# Side-chain recognition between a nanobody and a VRR-NUC domain protein

The target is a VRR-NUC domain-containing protein from Hyphomicrobiales.

Target sequence: MTRRQSESAIQIAVAEFLKLSLPDSVKAFHVPNGGRRDARTGARLKREGVKAGAPDWVLLRQGGACGLIELKTESGNLSGVQREWRDWCGENGVPYAVCRSVGDVQSVLVDWNIPLKGGRVSA

Starting nanobody sequence: QLQLVESGGGLVQAGGSLRLSCTASGSAYAMGWFRQGPGKEREFVAYISGSGGNPWYADSVKGRFTISRDNAKNTLYLQMNSLKSEDTAVYYCAAIASENDDAAVWGKGTRVTVSS

Computed backbone of the complex, before any changes:
């Protein structure tokens, strides 16, 4: 039986890839909005400012530039709230991408002109 | 402190094959291959997650390159078949030493030149 890529496996692989690939001049962090929680915990996190549908990853660059990445399995679709995030980003010039693989993330880094670690240092 | 040493690079004719090796000074959690061609940005080639599962490949090498690792020897391999002139680059090994590390370690690279 061939093992399939789970959502967790994709998230872990992307986290590892970003550690390998991003230069020190780029900060990246995971927004842990996933997972089911009991109602009491969910309500507390909302009061603490957690936003439904926020993209899975935030990348920050010099000059205050940022990019947002939403991770999905091969067949996953954006929810309504996630579409609102995507649309807002497009309207406001915030780079946003949906990625379903490490390869997708690599393509996004190229599109955003983020050099990989150990590459040419901007003079 | 983890050290990575690449080997196996060289001159090869288009259509040929070459196998790269990367020997780590100790065990590593996750490992991958990257490359930088003349006048180009460094790019991802292939990657093996520390959690296991199928390897990940860049679209440009899918079907031609195979990544594998031998954990007993602390060695990562890249088998490159059906080589093209576009594959000419310095190939770098990179690794995350342990699950909790926030940063990668990189090797010095090994040069691959594909002639037509």
């Amino acid at each position: 039986m061939t093992r399939r890529q789970s959502e967790s496996a994709i998230q872990i692989a992307v986290a590892e890839f970003l550690k390998l690939s991003l230069p020190d001049s780029v900060k990246a962090f995971h927004v842990p909005n996933g997972g089911r929680r009991d109602a009491r915990t969910g309500a507390r996190l909302k009061r603490e400012g957690v936003k439904a549908g926020a993209p899975d990853w935030v990348l920050l660059r010099q000059g205050g530039a940022c990019g947002l990445i939403e991770l999905k399995t091969e067949s996953g679709n954006l929810s309504g709230v996630q579409r609102e995030w995507r649309d807002w980003c497009g309207e406001n010039g915030v780079p946003y991408a949906v990625c379903r693989s490490v390869g997708d993330v690599q393509s996004v880094l190229v599109d955003w002109n983020i050099p990989l670690k150990g590459g040419r240092v901007s003079a | 402190q983890l050290q990575l040493v690449e080997s196996g690079g060289g001159l090869v004719q288009a259509g040929g094959s070459l196998r790269l090796s990367c020997t780590a000074s100790g065990s590593a959690y996750a490992m991958g291959w990257f490359r930088q061609g003349p006048g180009k940005e460094r790019e991802f080639v292939a990657y093996i997650s520390g959690s296991g599962g199928n390897p990940w490949y860049a679209d440009s090498v899918k079907g031609r390159f195979t990544i594998s690792r031998d954990n007993a020897k602390n060695t990562l391999y890249l088998q490159m078949n059906s080589l093209k002139s576009e594959d000419t680059a310095v190939y770098y090994c990179a690794a995350i030493a342990s699950e909790n590390d926030d940063a990668a370690v990189w090797g010095k690279g090994t040069r691959v030149t594909v002639s037509s």

Nothing here is measured experimentally; all structures and binding effects are computational predictions.

## 1. S to R at position 49

With S to R at binder position 49, predicted binding is weaker. Serine hydrogen-bonds to E16 on a target helix. Arginine only rests against that glutamate, and the binder's G50 backbone also loses its bond to it, although binder E99 gains a backbone bond to target K19. A short donor apparently fits better than a long, positive one. The starting sequence remains the working design.

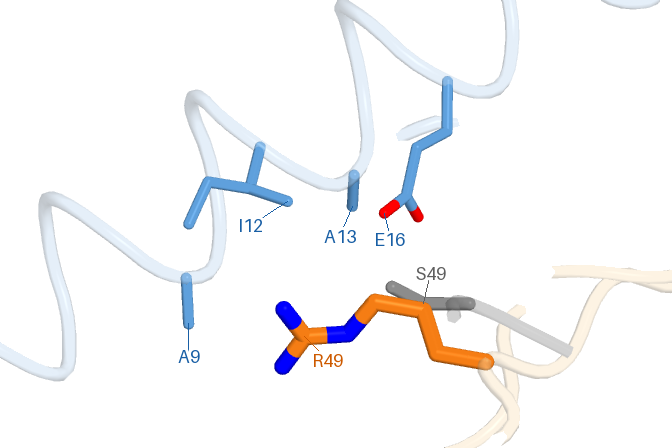
S to R at position 49, with the old side chain gray, the new one orange, and target A9, I12, A13 and E16 blue. The close-ups each come from a single predicted structure, whose polar contacts are dashed; the text follows the consensus of the predictions, so the two can differ.

## 2. S to Q at position 49, A to F at position 94

Combining S to Q at position 49 with A to F at position 94 ranks far worse. Two small residues, one bonded to target E16 and one grazing target L20, both grow. Crowding is plausible, but the mutant cannot be placed reliably, so its contacts are unknown.

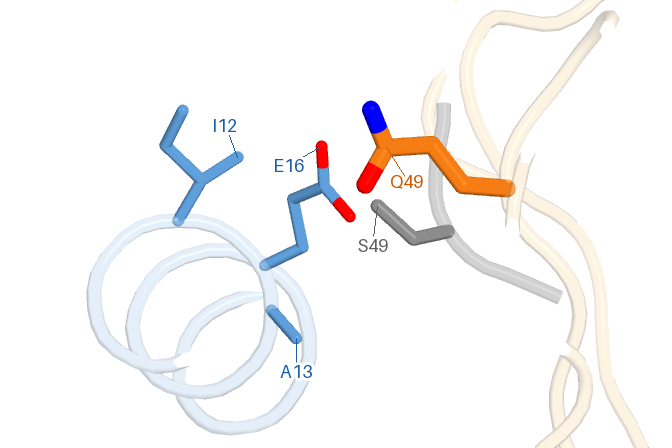
S to Q at position 49, overlaid on the earlier design's pose, with target I12, A13 and E16.

## 3. Y to K at position 29, D to W at position 101

Computed binding goes down sharply with Y to K at position 29 and D to W at position 101. Binder Y29 lies against target E16 and hydrogen-bonds to it, while the binder's D101 backbone bonds to target K19. The mutant has no dependable binding mode, and neither mutation can be blamed separately.

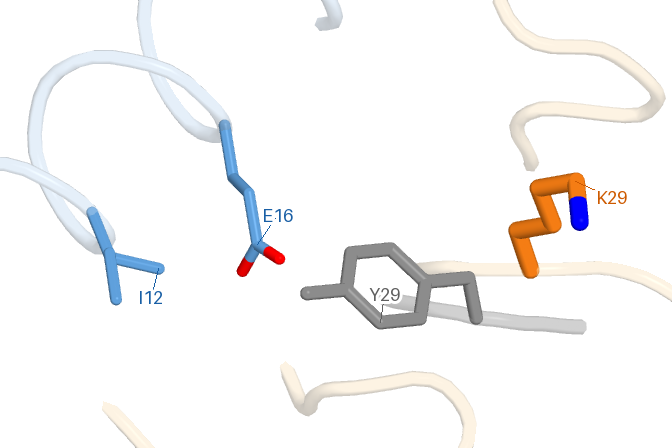
Y to K at position 29, with target I12 and E16.

## 4. S to Y at position 49, A to Y at position 104

S to Y at position 49 plus A to Y at position 104 is predicted to destabilize the complex greatly. Rings replace the serine bonded to target E16 and the alanine touching target L20. They may be too large, though the modelled complex is too uncertain to tell.

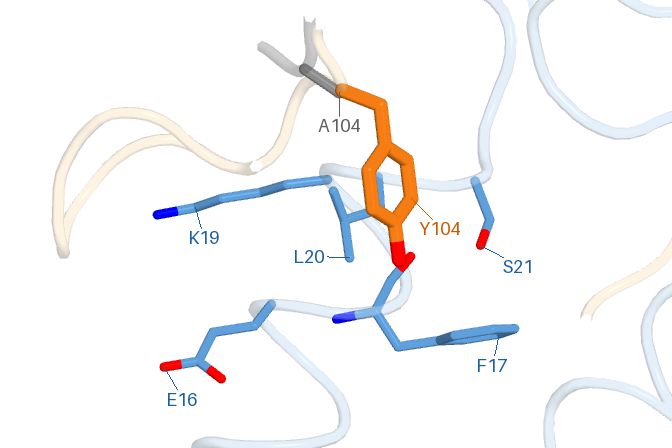
A to Y at position 104, overlaid on the earlier design's pose, with target K19, L20 and S21.

## 5. Y to N at position 29, A to M at position 94

The mutant with Y to N at position 29 and A to M at position 94 badly underperforms in silico. Asparagine may fall short of target E16, which tyrosine reaches, and methionine may crowd target L20. No trustworthy structure emerges to test either idea.

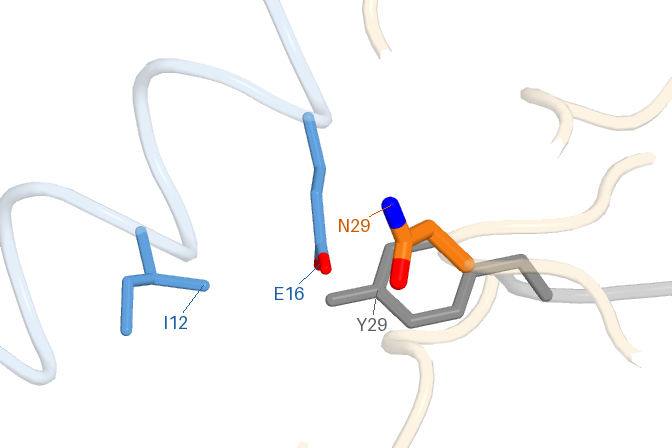
Y to N at position 29, with target I12 and E16.

## 6. Y to K at position 29, Y to R at position 47

Predicted binding is far weaker after Y to K at position 29 and Y to R at position 47. Both tyrosines hydrogen-bond to target E16, and the second also contacts target L20. Positive replacements leave the binder's placement unresolved, suggesting that opposite charge is not enough to engage this glutamate.

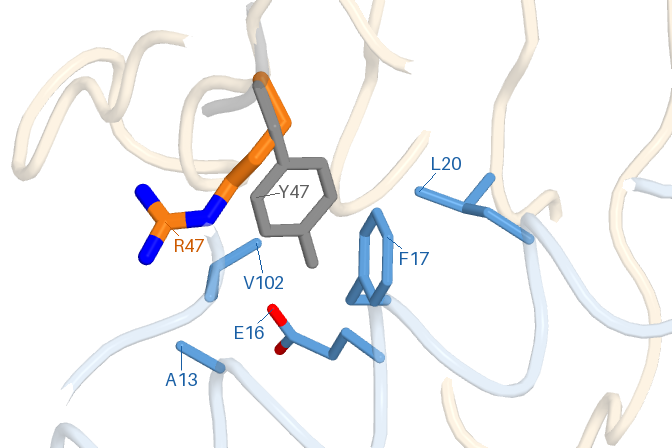
Y to R at position 47, overlaid on the earlier design's pose, with target E16, F17, L20 and V102.

## 7. S to G at position 49, D to Y at position 102

S to G at position 49 with D to Y at position 102 ranks worse. Glycine lacks the hydroxyl that bonds to target E16, whereas either residue at 102 only brushes target K19. The missing hydrogen bond is the likelier cause.

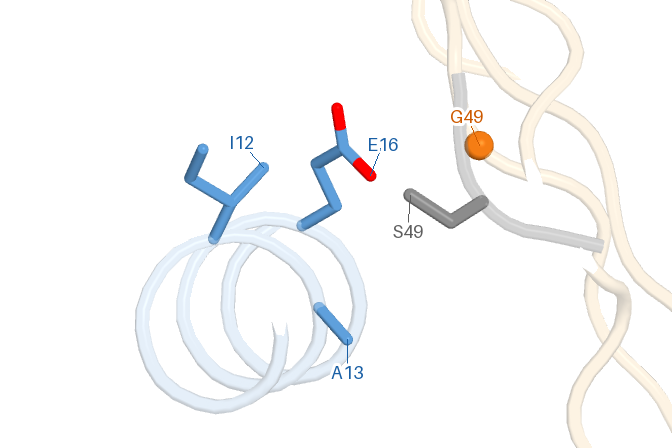
S to G at position 49, with target I12, A13 and E16.

## 8. Y to R at position 47

On its own, Y to R at position 47 sends computed binding far down. Tyrosine's contacts with target E16 and L20 give way to no reliable arrangement, probably because this partly nonpolar site accommodates a charge poorly. This mutation alone could account for mutant 6.

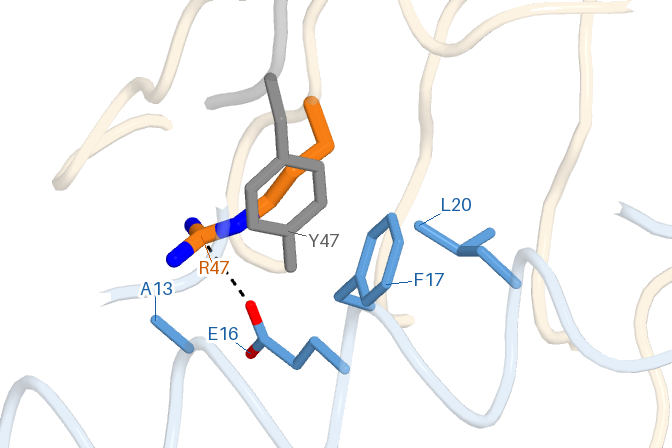
Y to R at position 47, with target A13, E16, F17 and L20.

## 9. W to Y at position 56, A to S at position 103

Together, W to Y at position 56 and A to S at position 103 outperform the working design in silico. Tyrosine keeps tryptophan's contacts with target Q5, A13 and V102, gives up target S101, and adds a hydrogen bond to the glutamine. Binder Y47, S51 and E99 gain hydrogen bonds to target A13, E16 and K19, respectively. Serine 103 merely skirts target K19 and K117, so position 56 seems more influential, though it is not tested alone. Both mutations are carried forward.

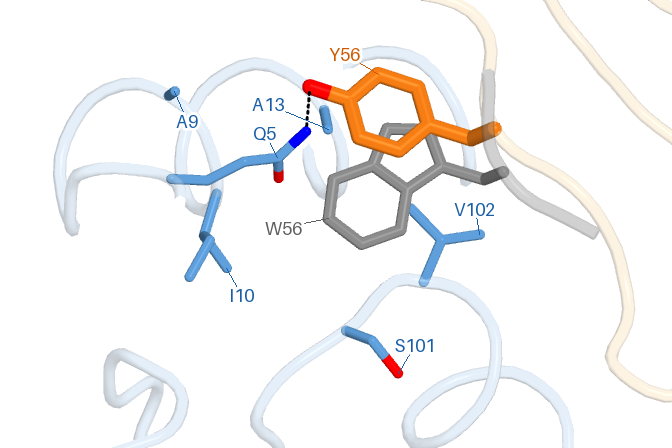
W to Y at position 56, with target Q5, A13, S101 and V102.

## 10. Y to F at position 47

Y to F at position 47 is predicted to stabilize the complex. Removing the hydroxyl sacrifices hydrogen bonds to target E16 and the target A13 backbone. The ring still meets target A13, E16, L20 and V102 and now reaches F17 too. Burying a polar group has a cost, and this site seems to reward nonpolar contact more. F47 joins the working design.

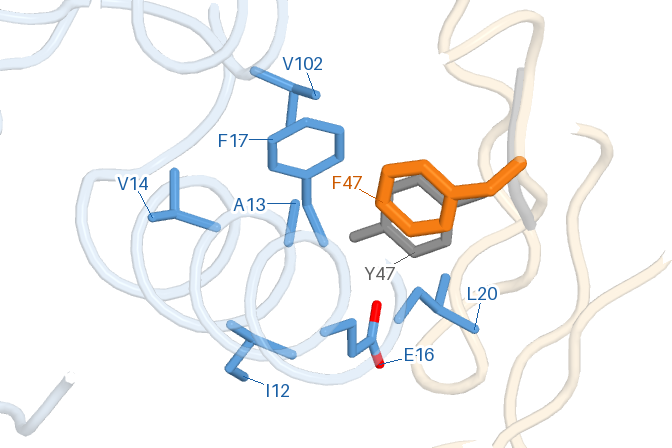
Y to F at position 47, with target A13, E16, F17, L20 and V102.

## 11. A to G at position 104

A to G at position 104 leaves computed binding essentially unchanged. Alanine's contact with target L20 disappears, a bond between backbones forms with target K19, and the bond to target K117 persists. These and a few shifts elsewhere appear to balance. Alanine stays.

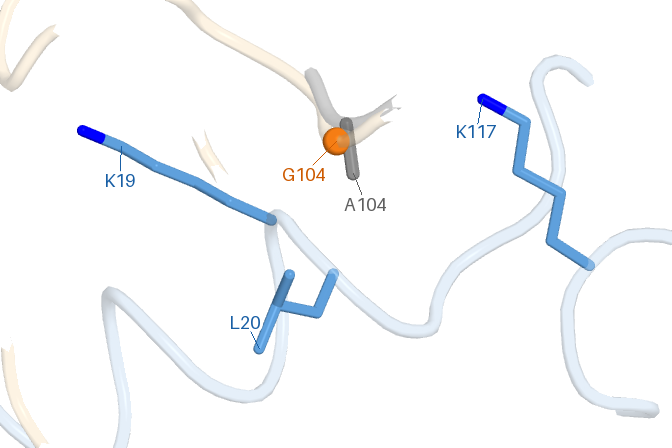
A to G at position 104, with target K19, L20 and K117.

## 12. N to S at position 54, I to L at position 96

With N to S at position 54 and I to L at position 96, the mutant ranks about the same. Neither residue at 54 engages the target consistently. Leucine retains isoleucine's contacts with target K19 and L20 but not E16, which apparently suffices. Neither mutation is kept.

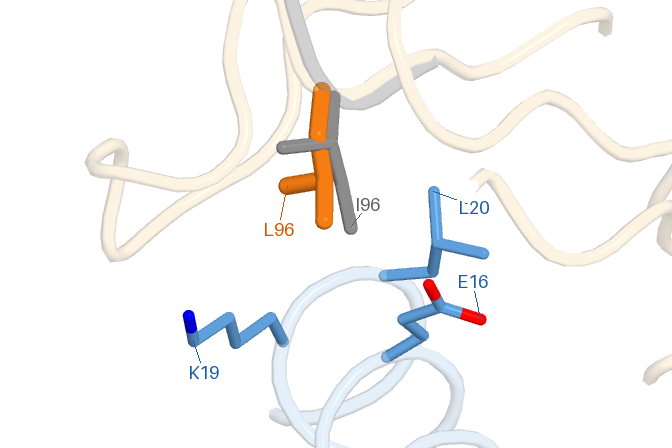
I to L at position 96, with target E16, K19 and L20.

## 13. I to L at position 96, S to D at position 103

Predicted binding holds roughly steady with I to L at position 96 and S to D at position 103. Leucine again loses touch with target E16, and the aspartate sits near the like charge of target D24. Binder D101 and A104 lose backbone hydrogen bonds, perhaps offset by a new salt bridge from binder D102 to target K19. The working design is unchanged.

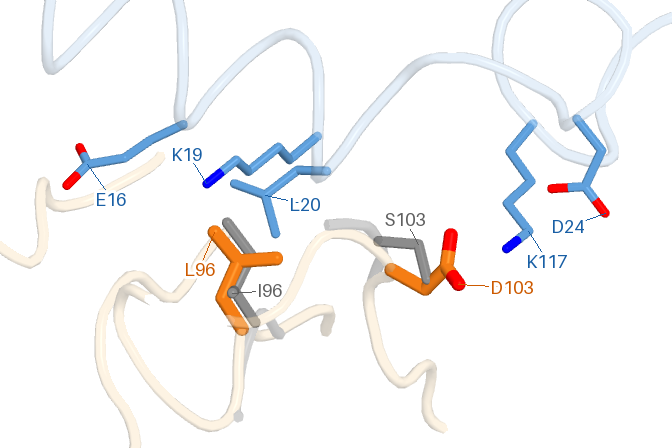
I to L at position 96 and S to D at position 103, with target E16, K19, L20, D24 and K117.

## 14. N to S at position 54, A to G at position 104

Pairing N to S at position 54 with A to G at position 104 makes little difference in silico. Position 54 still has no lasting contact, and glycine again trades target L20 for a backbone bond to target K19. The pair is not adopted.

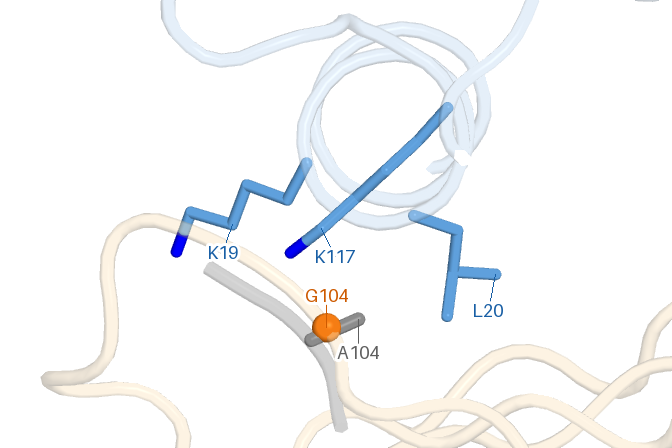
A to G at position 104, with target K19, L20 and K117.

## 15. A to Y at position 104

Computed binding goes down with A to Y at position 104. The side chain leaves target L20 to lie along target K117 and hydrogen-bond to it. Binder D102 gains a salt bridge to target K19, but binder S51 and E99 lose backbone bonds to target E16 and K19. The bulky ring may shift the binder on the helix, and alanine is retained.

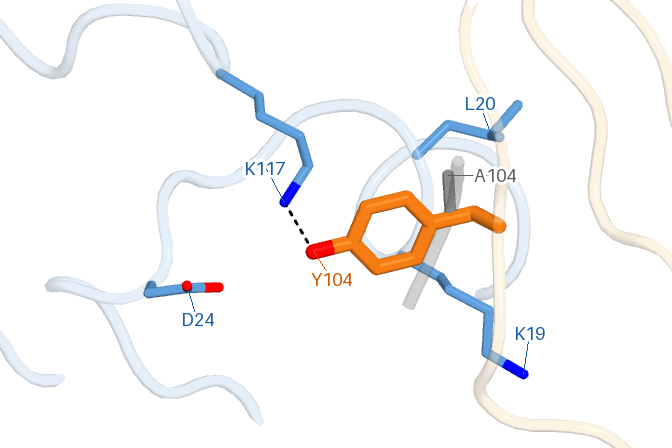
A to Y at position 104, with target K19, L20, D24 and K117.

## 16. S to K at position 49, A to F at position 94

S to K at position 49 with A to F at position 94 ranks far worse. Lysine could in principle replace serine's bond to target E16 with a salt bridge, but no credible complex is obtained. As in mutant 2, added bulk there or beside target L20 may be responsible.

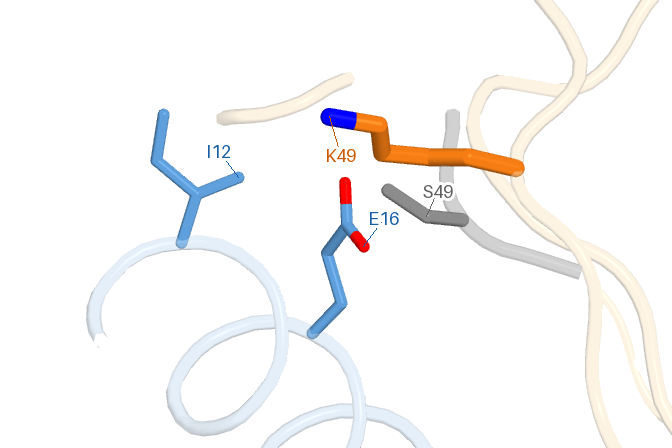
S to K at position 49, overlaid on the earlier design's pose, with target I12 and E16.

## 17. F to V at position 47, A to I at position 94

Predicted binding is much weaker with F to V at position 47 and A to I at position 94. Of the ring's target partners, valine keeps only L20, which isoleucine also meets. Binder A30 and S51 lose contacts with target E16, and new hydrogen bonds from binder F44 and Y56 do not seem to compensate. Valine may underfill its site, isoleucine may overfill its own, or both.

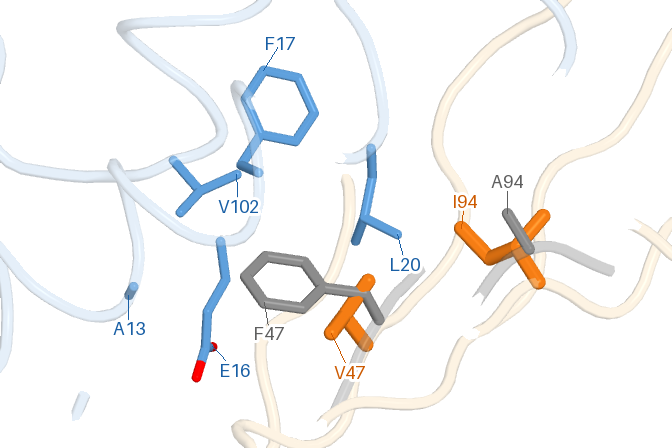
F to V at position 47 and A to I at position 94, with target A13, E16, F17, L20 and V102.

## 18. F to L at position 47, D to E at position 102

Computed binding goes up with F to L at position 47 and D to E at position 102. Leucine touches less of the target than phenylalanine but holds its hydrophobic F17 and L20, while residue 102 stays at the fringe of target K19. Binder E41 gains contact with target V121 and binder F44 bonds to target Q106, but binder R42, S51 and A104 lose hydrogen bonds. This mixed picture does not clearly explain the gain. Both mutations enter the working design.

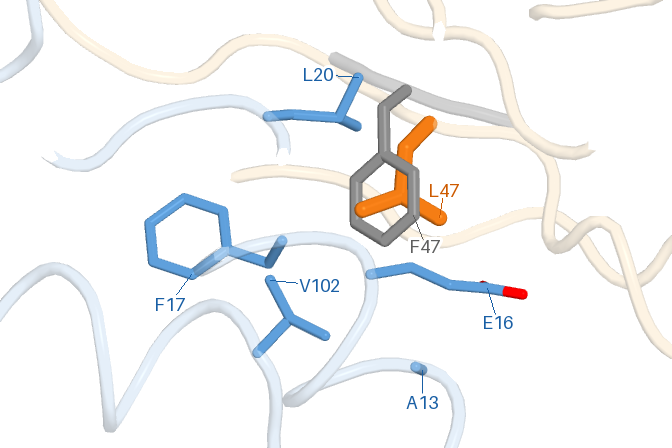
F to L at position 47, with target A13, E16, F17, L20 and V102.

## 19. E to D at position 102

The reversion E to D at position 102 ranks about level with the working design. Either acid scarcely reaches target K19, and binder R42 regains its bond to the target G118 backbone. Because this mutant isolates leucine 47, it points to that residue as the source of the preceding gain. E102 is kept.

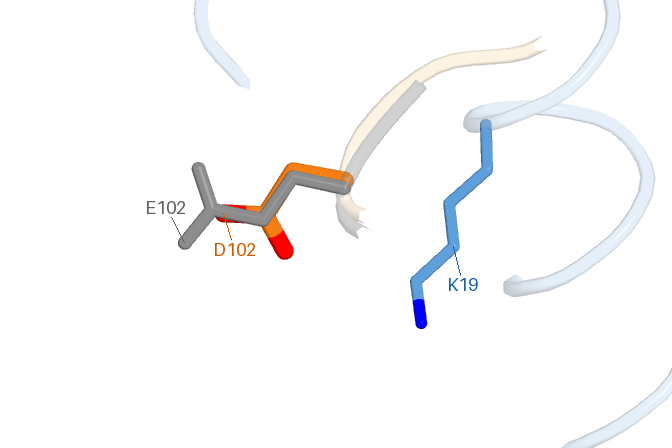
E to D at position 102, with target K19.

## What the predictions favor

The best design overall is mutant 18, which ranks far better than the start. It carries Y to L at position 47, W to Y at position 56, D to E at position 102 and A to S at position 103.

Final nanobody sequence: QLQLVESGGGLVQAGGSLRLSCTASGSAYAMGWFRQGPGKEREFVALISGSGGNPYYADSVKGRFTISRDNAKNTLYLQMNSLKSEDTAVYYCAAIASENDESAVWGKGTRVTVSS

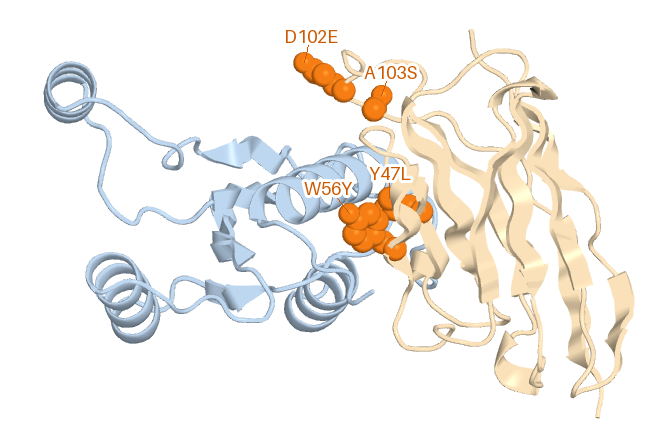
The final complex, with the target pale blue, the binder pale orange and side chains that differ from the start as orange spheres.

The predictions favor nonpolar cover for target F17 and L20. At binder position 47, leucine does best among the residues tried, and phenylalanine outranks tyrosine despite forgoing its hydrogen bonds. Binder F34, F44, I96 and A104 extend this cover, with leucine tolerated at 96 and glycine at 104. Tyrosine at 56, favored together with serine at 103, meets target A13 and V102.

Target E16 appears best served by neutral hydrogen-bond donors: binder Y29, S49 and the G50 backbone. The binder's E99 and D101 backbones engage target K19, while its Q36, E41, R42 and W106 contact the target loop from L116 to V121, a role that no mutation at those positions tests.

The predictions disfavor arginine at binder positions 47 and 49, despite the nearby target glutamate, and tyrosine at 104. Replacing binder Y29, enlarging A94, placing valine at 47 and making other substitutions for S49 also fare poorly, though these are seen only in paired mutations. The preferred binder offers well-sized hydrophobic side chains to the helix, neutral donors to its glutamate, and small residues at positions 49, 94 and 104.